# Mutating a nanobody against a Duganella toxin

The target is a type II toxin-antitoxin system mRNA interferase toxin of the RelE/StbE family, from Duganella.

Target sequence: MNARWTRRAAQDRKSLFDYIEQRSVEGAISTDEEIRKMATLIADFPHLGHQGRVSGTFEFDITKQIVLVYRLRPRLQVVEFLRVIHTRRDFP

Starting nanobody, numbered sequentially along the chain: QVQLQESGGGLVQAGGSLRLSCAASGNTSNINLMGWYRQAPGKEREFVAAINRSGSPGYADSVKGRFTISRDNAKNTVYLQMNSLKPEDTAVYYCASGGFRYWGQGTQVTVSS

Here is the predicted structure of the unmutated complex.
Amino acid sequence: MNARWTRRAAQDRKSLFDYIEQRSVEGAISTDEEIRKMATLIADFPHLGHQGRVSGTFEFDITKQIVLVYRLRPRLQVVEFLRVIHTRRDFP
Amino acid sequence: QVQLQESGGGLVQAGGSLRLSCAASGNTSNINLMGWYRQAPGKEREFVAAINRSGSPGYADSVKGRFTISRDNAKNTVYLQMNSLKPEDTAVYYCASGGFRYWGQGTQVTVSS
Repeated sequence: MNARWTRRAAQDRKSLFDYIEQRSVEGAISTDEEIRKMATLIADFPHLGHQGRVSGTFEFDITKQIVLVYRLRPRLQVVEFLRVIHTRRDFP
Repeated sequence: QVQLQESGGGLVQAGGSLRLSCAASGNTSNINLMGWYRQAPGKEREFVAAINRSGSPGYADSVKGRFTISRDNAKNTVYLQMNSLKPEDTAVYYCASGGFRYWGQGTQVTVSS
């Protein structure tokens, strides 16, 4: 399947990049590249994630702190990424 | 810190079989995905197979039907059963985990014709 990023998920990626960049430019680039690579893998193998906290979604942990949230659009041959969550930043 | 140790590589005739193992140690409580990549001389590292904590696998098209990935969560170990080996399967096989964060040292698989 093909990866598609919602506007909110694209904003999440940018926000995470900016957050990490304040501490390390190399870390921000490396982390965003890891997100892209794992999204490509998940688009080919969507079952590698687990059922998400929200009904109808799936989740995949990039690291302890970074979670991809996605849903399947099988008729479109698309895996749609809904959120990129940074757990220390994005959870109460 | 997670350490990955591969074993089971070697020399085998075409049509033969090998079983690779990858044991994870260290802070393994957050390991979800474990998998195998390979790199032949002069080529880029390529995906072979991966398996999540619940046992759902994914395979590259070039190995489907010949290779089987499995895992033992109690041992934090993943296995790759490689059957019907071909000379083009010759490569260094790397275990990987944590979204490509952790890599083993690699184990050589050589398939002679």

All structures and binding outcomes here are computational predictions, not measurements.

## Design 1

N52I, in CDR2, gives a worse predicted binder. It trades a polar amide for a branched hydrocarbon, but neither version settles into a reliable pose, so contacts cannot explain the drop. The starting nanobody remains the parent sequence.

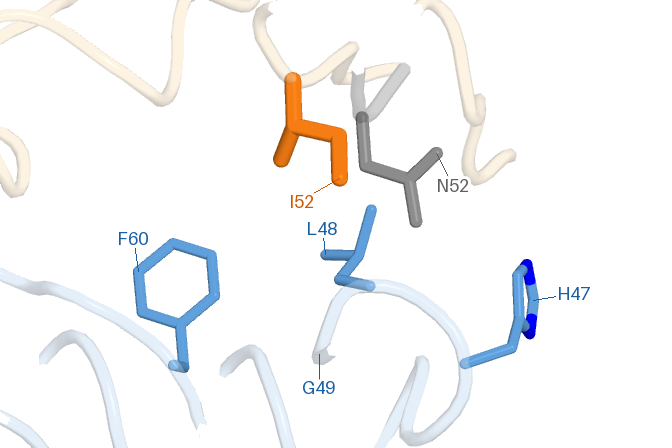
N52I near target His47, Leu48, Gly49 and Phe60, with the old side chain gray, the new one orange and target residues blue. Dashes in these pictures mark polar contacts in a single prediction; some don't hold up in repeat predictions, and the text doesn't count them.

## Design 2

The S56N variant's modelled grip is about as tight as before. Asparagine offers CDR2 more hydrogen-bonding options than serine, but the placement on the target stays uncertain. The mutation is set aside.

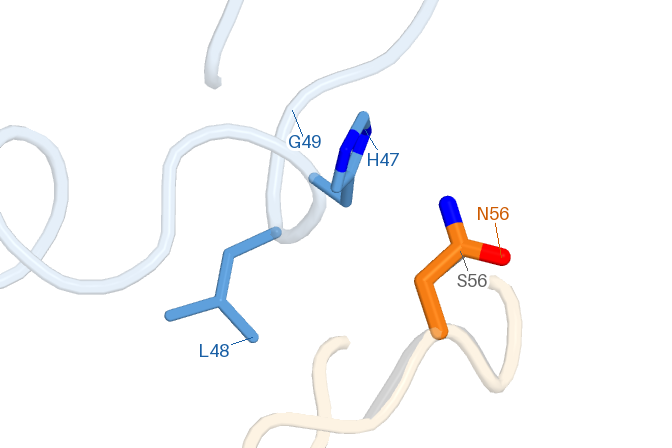
S56N near target His47, Leu48 and Gly49, with the old binder laid onto the new pose.

## Design 3

N32D with G99H appears detrimental to predicted binding. CDR1 gains a negative charge and CDR3 a ring, but with no dependable pose to inspect, neither can be singled out.

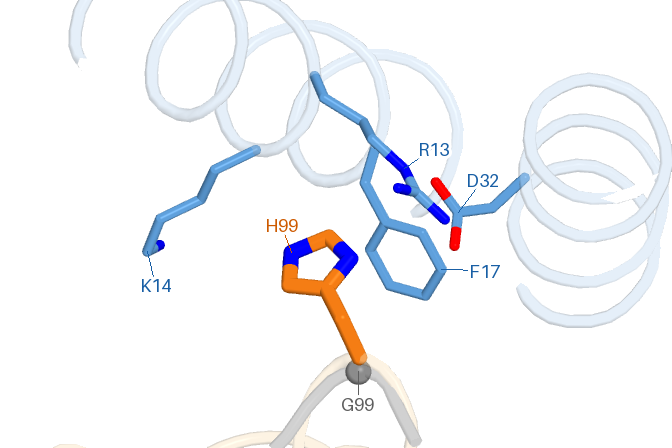
G99H near target Arg13, Lys14, Phe17 and Asp32, with the old binder laid onto the new pose.

## Design 4

Bearing G99A and R101K, the nanobody is predicted to bind more strongly. A defined pose emerges, with CDR3 against a target helix: Ala99 rests on the target's Glu34 and Met38, and Lys101 lies against Glu34. Alanine may steady the loop while adding a small nonpolar surface, and lysine keeps a positive charge beside the glutamate. Both mutations enter the parent sequence.

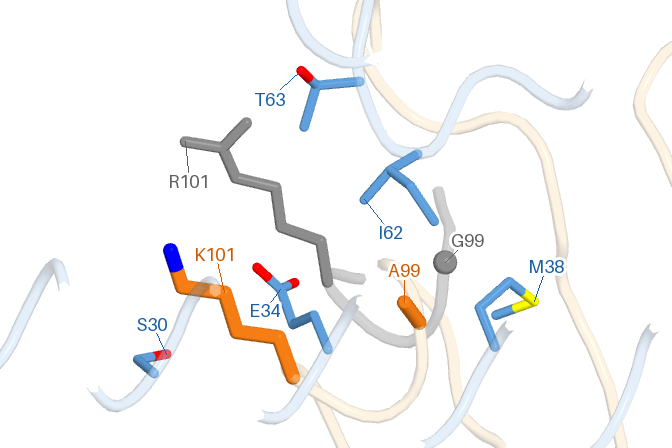
G99A and R101K near target Ser30, Glu34, Met38, Ile62 and Thr63.

## Design 5

N52T plus P57T makes a far better predicted binder. The nanobody's Asn52 had hydrogen-bonded to the backbone of target Leu48, whereas Thr52 packs against that leucine. Thr57 only grazes Leu48, giving up the backbone hydrogen bond between Pro57 and target His47.

Elsewhere, the nanobody's Ser56 settles against Leu48 and its Asn30 gains a hydrogen bond to target Gln65, while its Asn32 and Leu33 come away from target Phe60 and Leu48, respectively. The gain may reflect a reseating of the loops more than any one contact. Both threonines are carried forward.

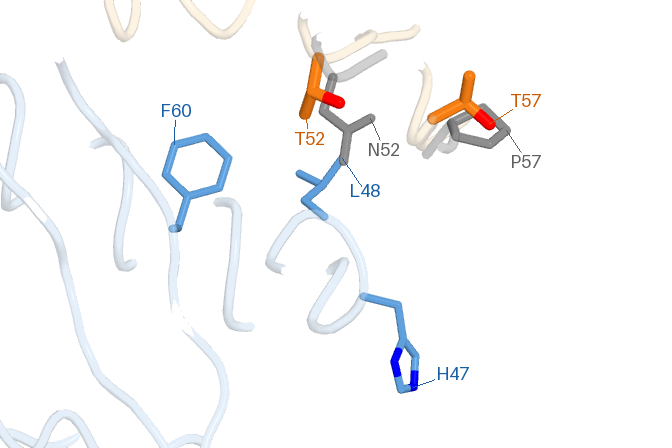
N52T and P57T near target His47, Leu48 and Phe60.

## Design 6

With G98D and F100Y, the modelled grip is much looser, and the pose becomes uncertain. In the parent sequence, Gly98 brushes target Glu34 and Phe100 lies on target Lys37 and Leu41. Aspartate could repel the glutamate, or tyrosine's hydroxyl could sit poorly on a nonpolar patch.

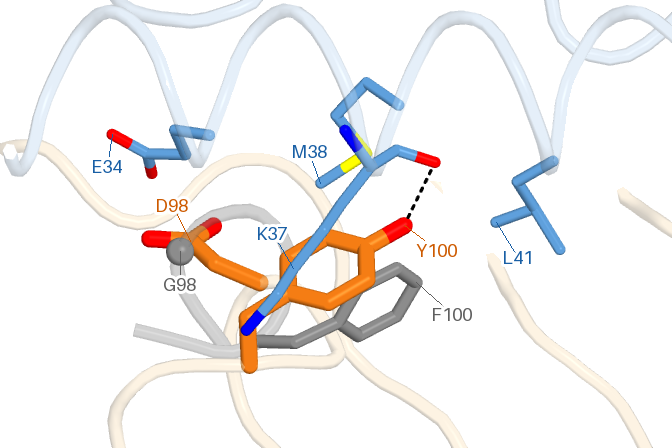
G98D and F100Y near target Glu34, Lys37, Met38 and Leu41.

## Design 7

N30F with Y59F appears inconsequential for predicted binding. Asn30 had touched target Thr63 and hydrogen-bonded to Gln65 and the Lys64 backbone. Phe30 instead packs against Asp61, Thr63 and Lys64, and the nanobody's Asn32 regains target Phe60, so packing may offset the lost bonds. Position 59 skims target Phe45 either way. The parent sequence stays.

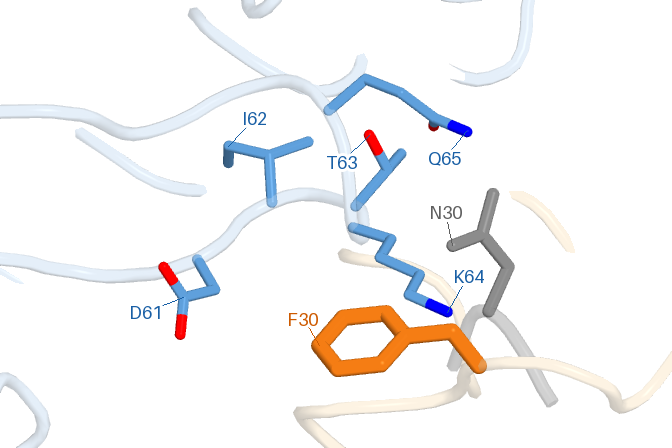
N30F near target Asp61, Thr63, Lys64 and Gln65.

## Design 8

Carrying T52L and G58A, the nanobody is expected to bind much less strongly. Leu52 reaches target Phe60 as well as Leu48, and Ala58 presses on target Phe45 and Leu48, which glycine only brushed. But the nanobody's Ser56 leaves Leu48, and its Asn30 loses the bond to target Gln65. The added bulk may push the loops out of position.

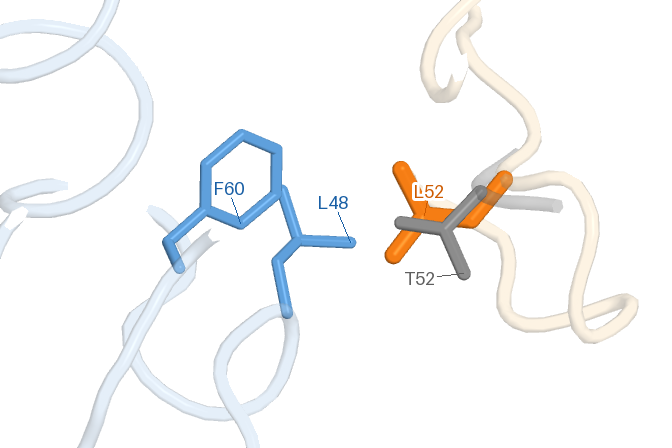
T52L near target Leu48 and Phe60.

## Design 9

S56R plus A99L yields a far worse predicted binder, with no trustworthy pose. Ser56 had sat against target Leu48, and Ala99 against target Glu34 and Met38. Both replacements are much larger, so crowding at either site is plausible.

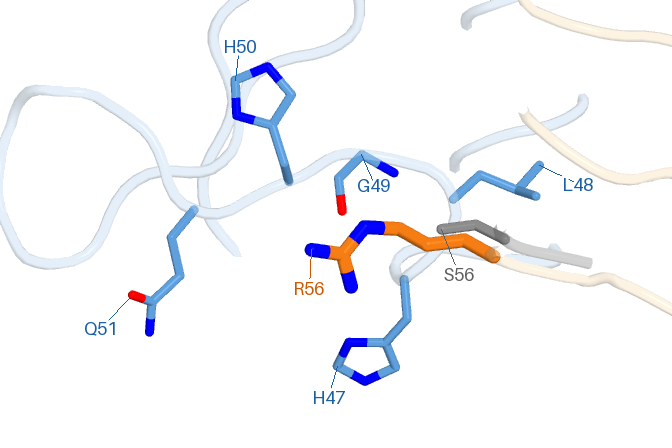
S56R near target His47, Leu48, Gly49, His50 and Gln51.

## Design 10

The T52L variant's computed grip is much looser. Thr52's packing on target Leu48 gives way to an unresolved pose, showing that this mutation is damaging without G58A. Together with N52I, it suggests that the site suits a compact, partly polar residue better than a larger hydrocarbon.

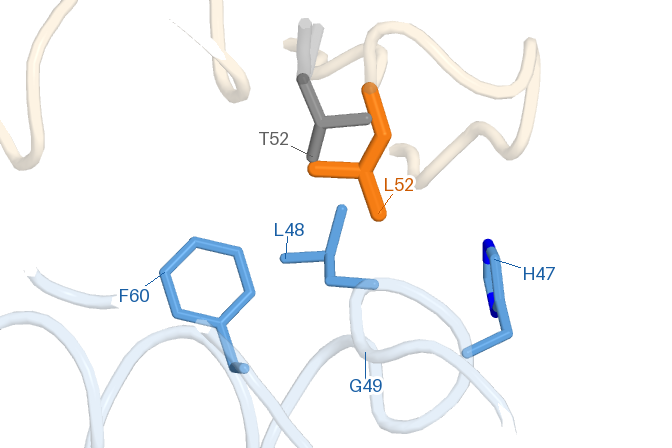
T52L near target His47, Leu48, Gly49 and Phe60.

## Design 11

A99R with F100R appears highly detrimental to predicted binding. Positive charge might seem a match for target Glu34, but no convincing pose survives. Arginine may be too long for alanine's place against target Met38, and at position 100 it replaces a ring lying on target Leu41 and Lys37 with a charge that the lysine could repel.

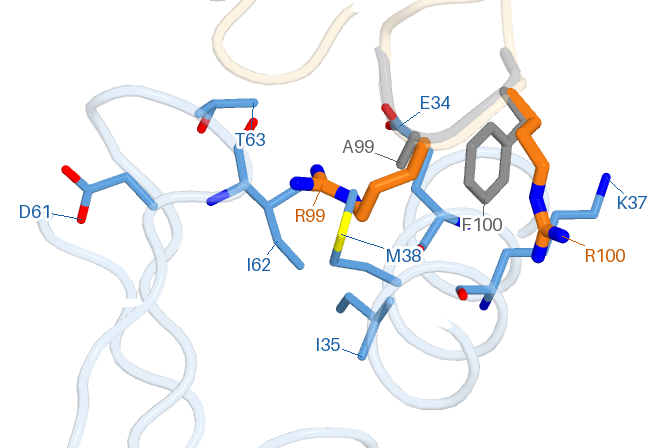
A99R and F100R near target Glu34, Lys37 and Met38, with the variant laid onto the earlier design's pose.

## Design 12

Bearing K101G, the nanobody is predicted to bind far less strongly, and its placement becomes unclear. Lys101 only lightly touches target Ser30 and Glu34 in the parent sequence, so direct contact hardly explains the loss. Its charge may attract Glu34 from a distance, or glycine may leave CDR3 too flexible.

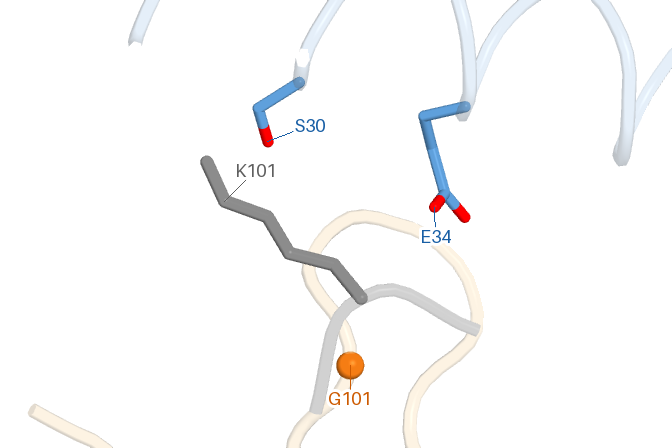
K101G near target Ser30 and Glu34.

## Design 13

S29W plus T57D produces a worse predicted binder. Trp29 packs on target Lys64, which serine just grazed. Asp57 exchanges threonine's light touch on target Leu48 for a backbone hydrogen bond to target His47. Both look like gains, so these contacts do not explain the decline.

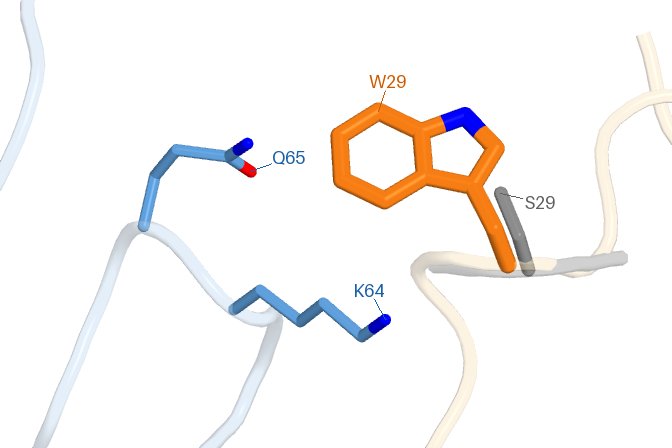
S29W near target Lys64 and Gln65.

## Design 14

With N32L and R53S, the modelled grip is far looser, and the pose is no longer well defined. Asn32 had hydrogen-bonded to the backbone of target Asp61, which leucine's side chain cannot do. Arg53 had no consistent target contact, making position 32 the likelier cause, though the pair does not isolate it.

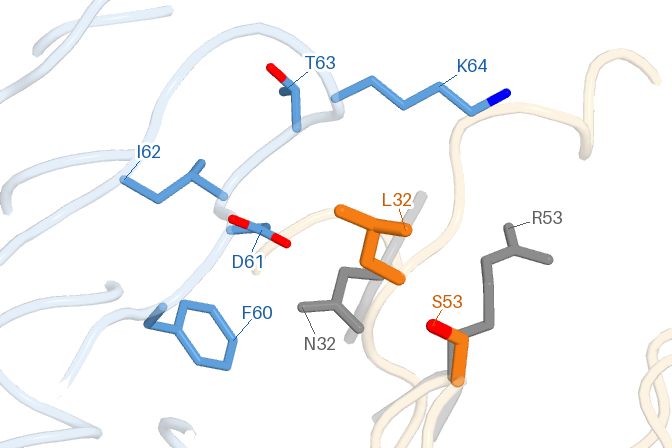
N32L and R53S near target Phe60, Asp61, Ile62, Thr63 and Lys64.

## Design 15

N32R appears strongly detrimental to predicted binding, leaving no reliable pose. Arginine can donate hydrogen bonds and complements an aspartate's charge. However, Asn32 bonds to the backbone of target Asp61, and arginine is probably too long to reproduce that geometry.

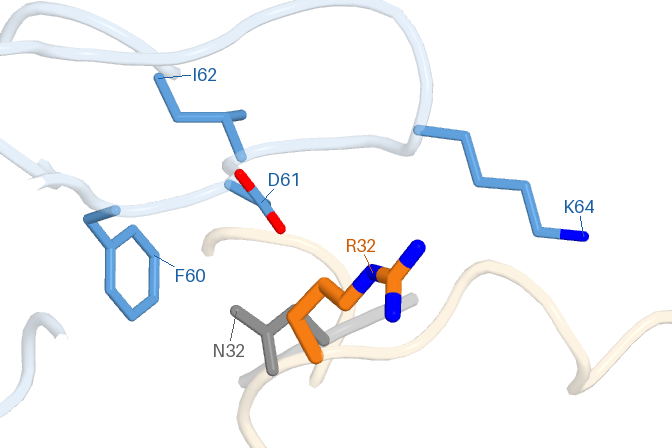
N32R near target Phe60, Asp61, Ile62 and Lys64.

## Design 16

With N32F, the nanobody is expected to bind much less strongly. The ring packs against target Asp61, Thr63 and Lys64, but the hydrogen bond to the Asp61 backbone is gone, as is the one from the nanobody's Asn30 to target Gln65. Extra packing seems a poor substitute for a short polar side chain at this strand.

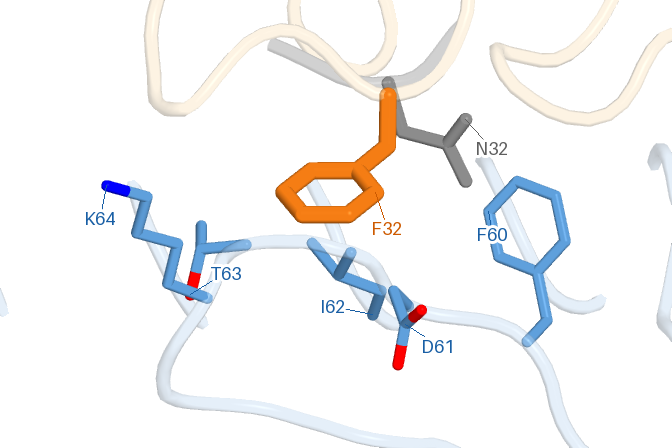
N32F near target Phe60, Asp61, Ile62, Thr63 and Lys64.

## Design 17

L33V plus Y59W gives a far worse predicted binder. In the parent sequence, Leu33 spans target Met38 and Phe60, while the shorter valine reaches only Met38. Trp59, like tyrosine, merely skims target Phe45, and the nanobody's Asn30 loses its bond to target Gln65. An underfilled hydrophobic patch is a reasonable explanation, although tryptophan may contribute.

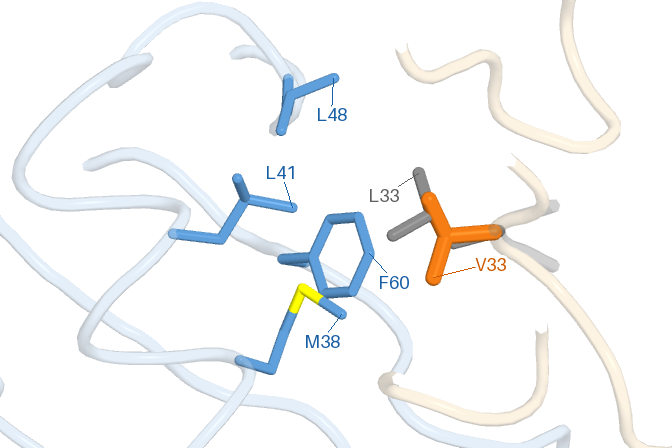
L33V near target Met38, Leu41, Leu48 and Phe60.

## Design 18

With N32F and K101N, the computed grip is much looser, and the pose is uncertain. The pair removes both the side chain that bonds to the target's Asp61 backbone and the positive charge near its Glu34. N32F is already costly alone, so this says little about K101N.

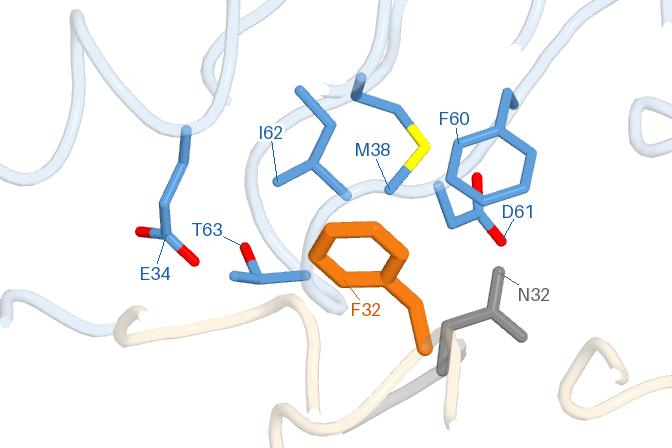
N32F near target Phe60, Asp61, Ile62 and Thr63, with the variant laid onto the earlier design's pose.

## Design 19

S56N appears beneficial to predicted binding. Asn56 keeps serine's packing on target Leu48 and adds hydrogen bonds to the backbone of target His47, Leu48 and Gly49. The same mutation made little difference in design 2, perhaps because an amide helps only once CDR2 is seated beside this loop. The mutation is kept.

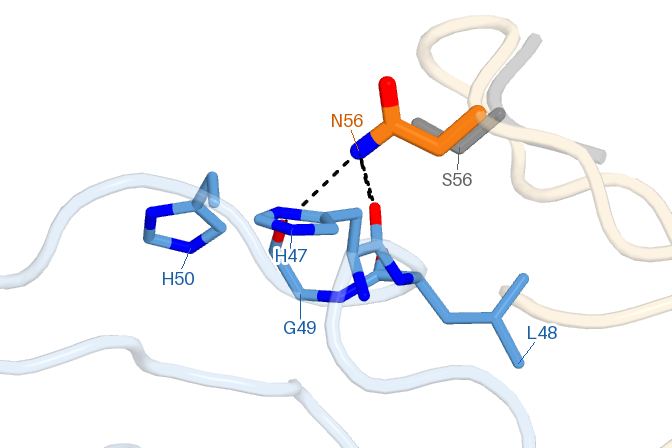
S56N near target His47, Leu48, Gly49 and His50.

## What this target wants from a binder

Design 19 is the best overall, combining N52T, S56N, P57T, G99A and R101K. Its predicted binding is far better than the starting nanobody's, with moderate confidence in the modelled interface.

Final sequence: QVQLQESGGGLVQAGGSLRLSCAASGNTSNINLMGWYRQAPGKEREFVAAITRSGNTGYADSVKGRFTISRDNAKNTVYLQMNSLKPEDTAVYYCASGAFKYWGQGTQVTVSS

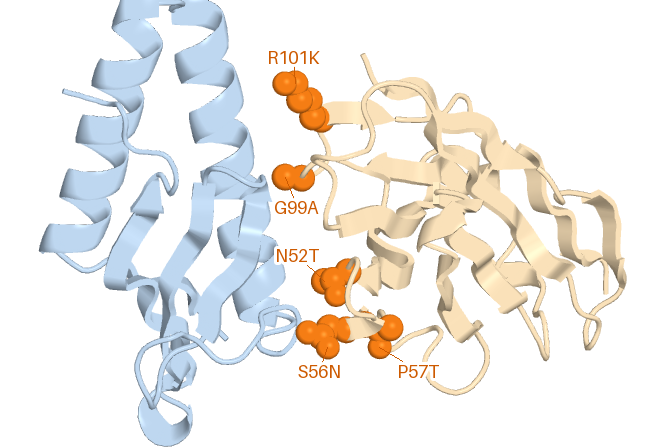
The final complex, with the target pale blue, the nanobody pale orange and side chains that differ from the start as orange spheres.

The predictions favor short polar side chains facing the target's backbone: Asn32 at target Asp61, and Asn56 along the loop from His47 to Gly49. The nanobody's Asn30 also bonds to the target's Lys64 backbone, though phenylalanine is tolerated there alongside Y59F. Compact Thr52, introduced with Thr57, suits target Leu48.

Against the target's helix, the favored CDR3 has small Ala99 and positive Lys101 at Glu34, with aromatic Phe100 on Lys37 and Leu41. The nanobody's Leu33 adds hydrophobic packing on target Met38, and its framework Phe47 covers target Leu41 and Phe45.

Single mutations argue against arginine or phenylalanine at nanobody position 32, larger hydrocarbons at 52 and glycine at 101. Paired mutations suggest, less firmly, avoiding acid at 98, bulk at 99, added polarity at 100 and a shorter side chain at 33.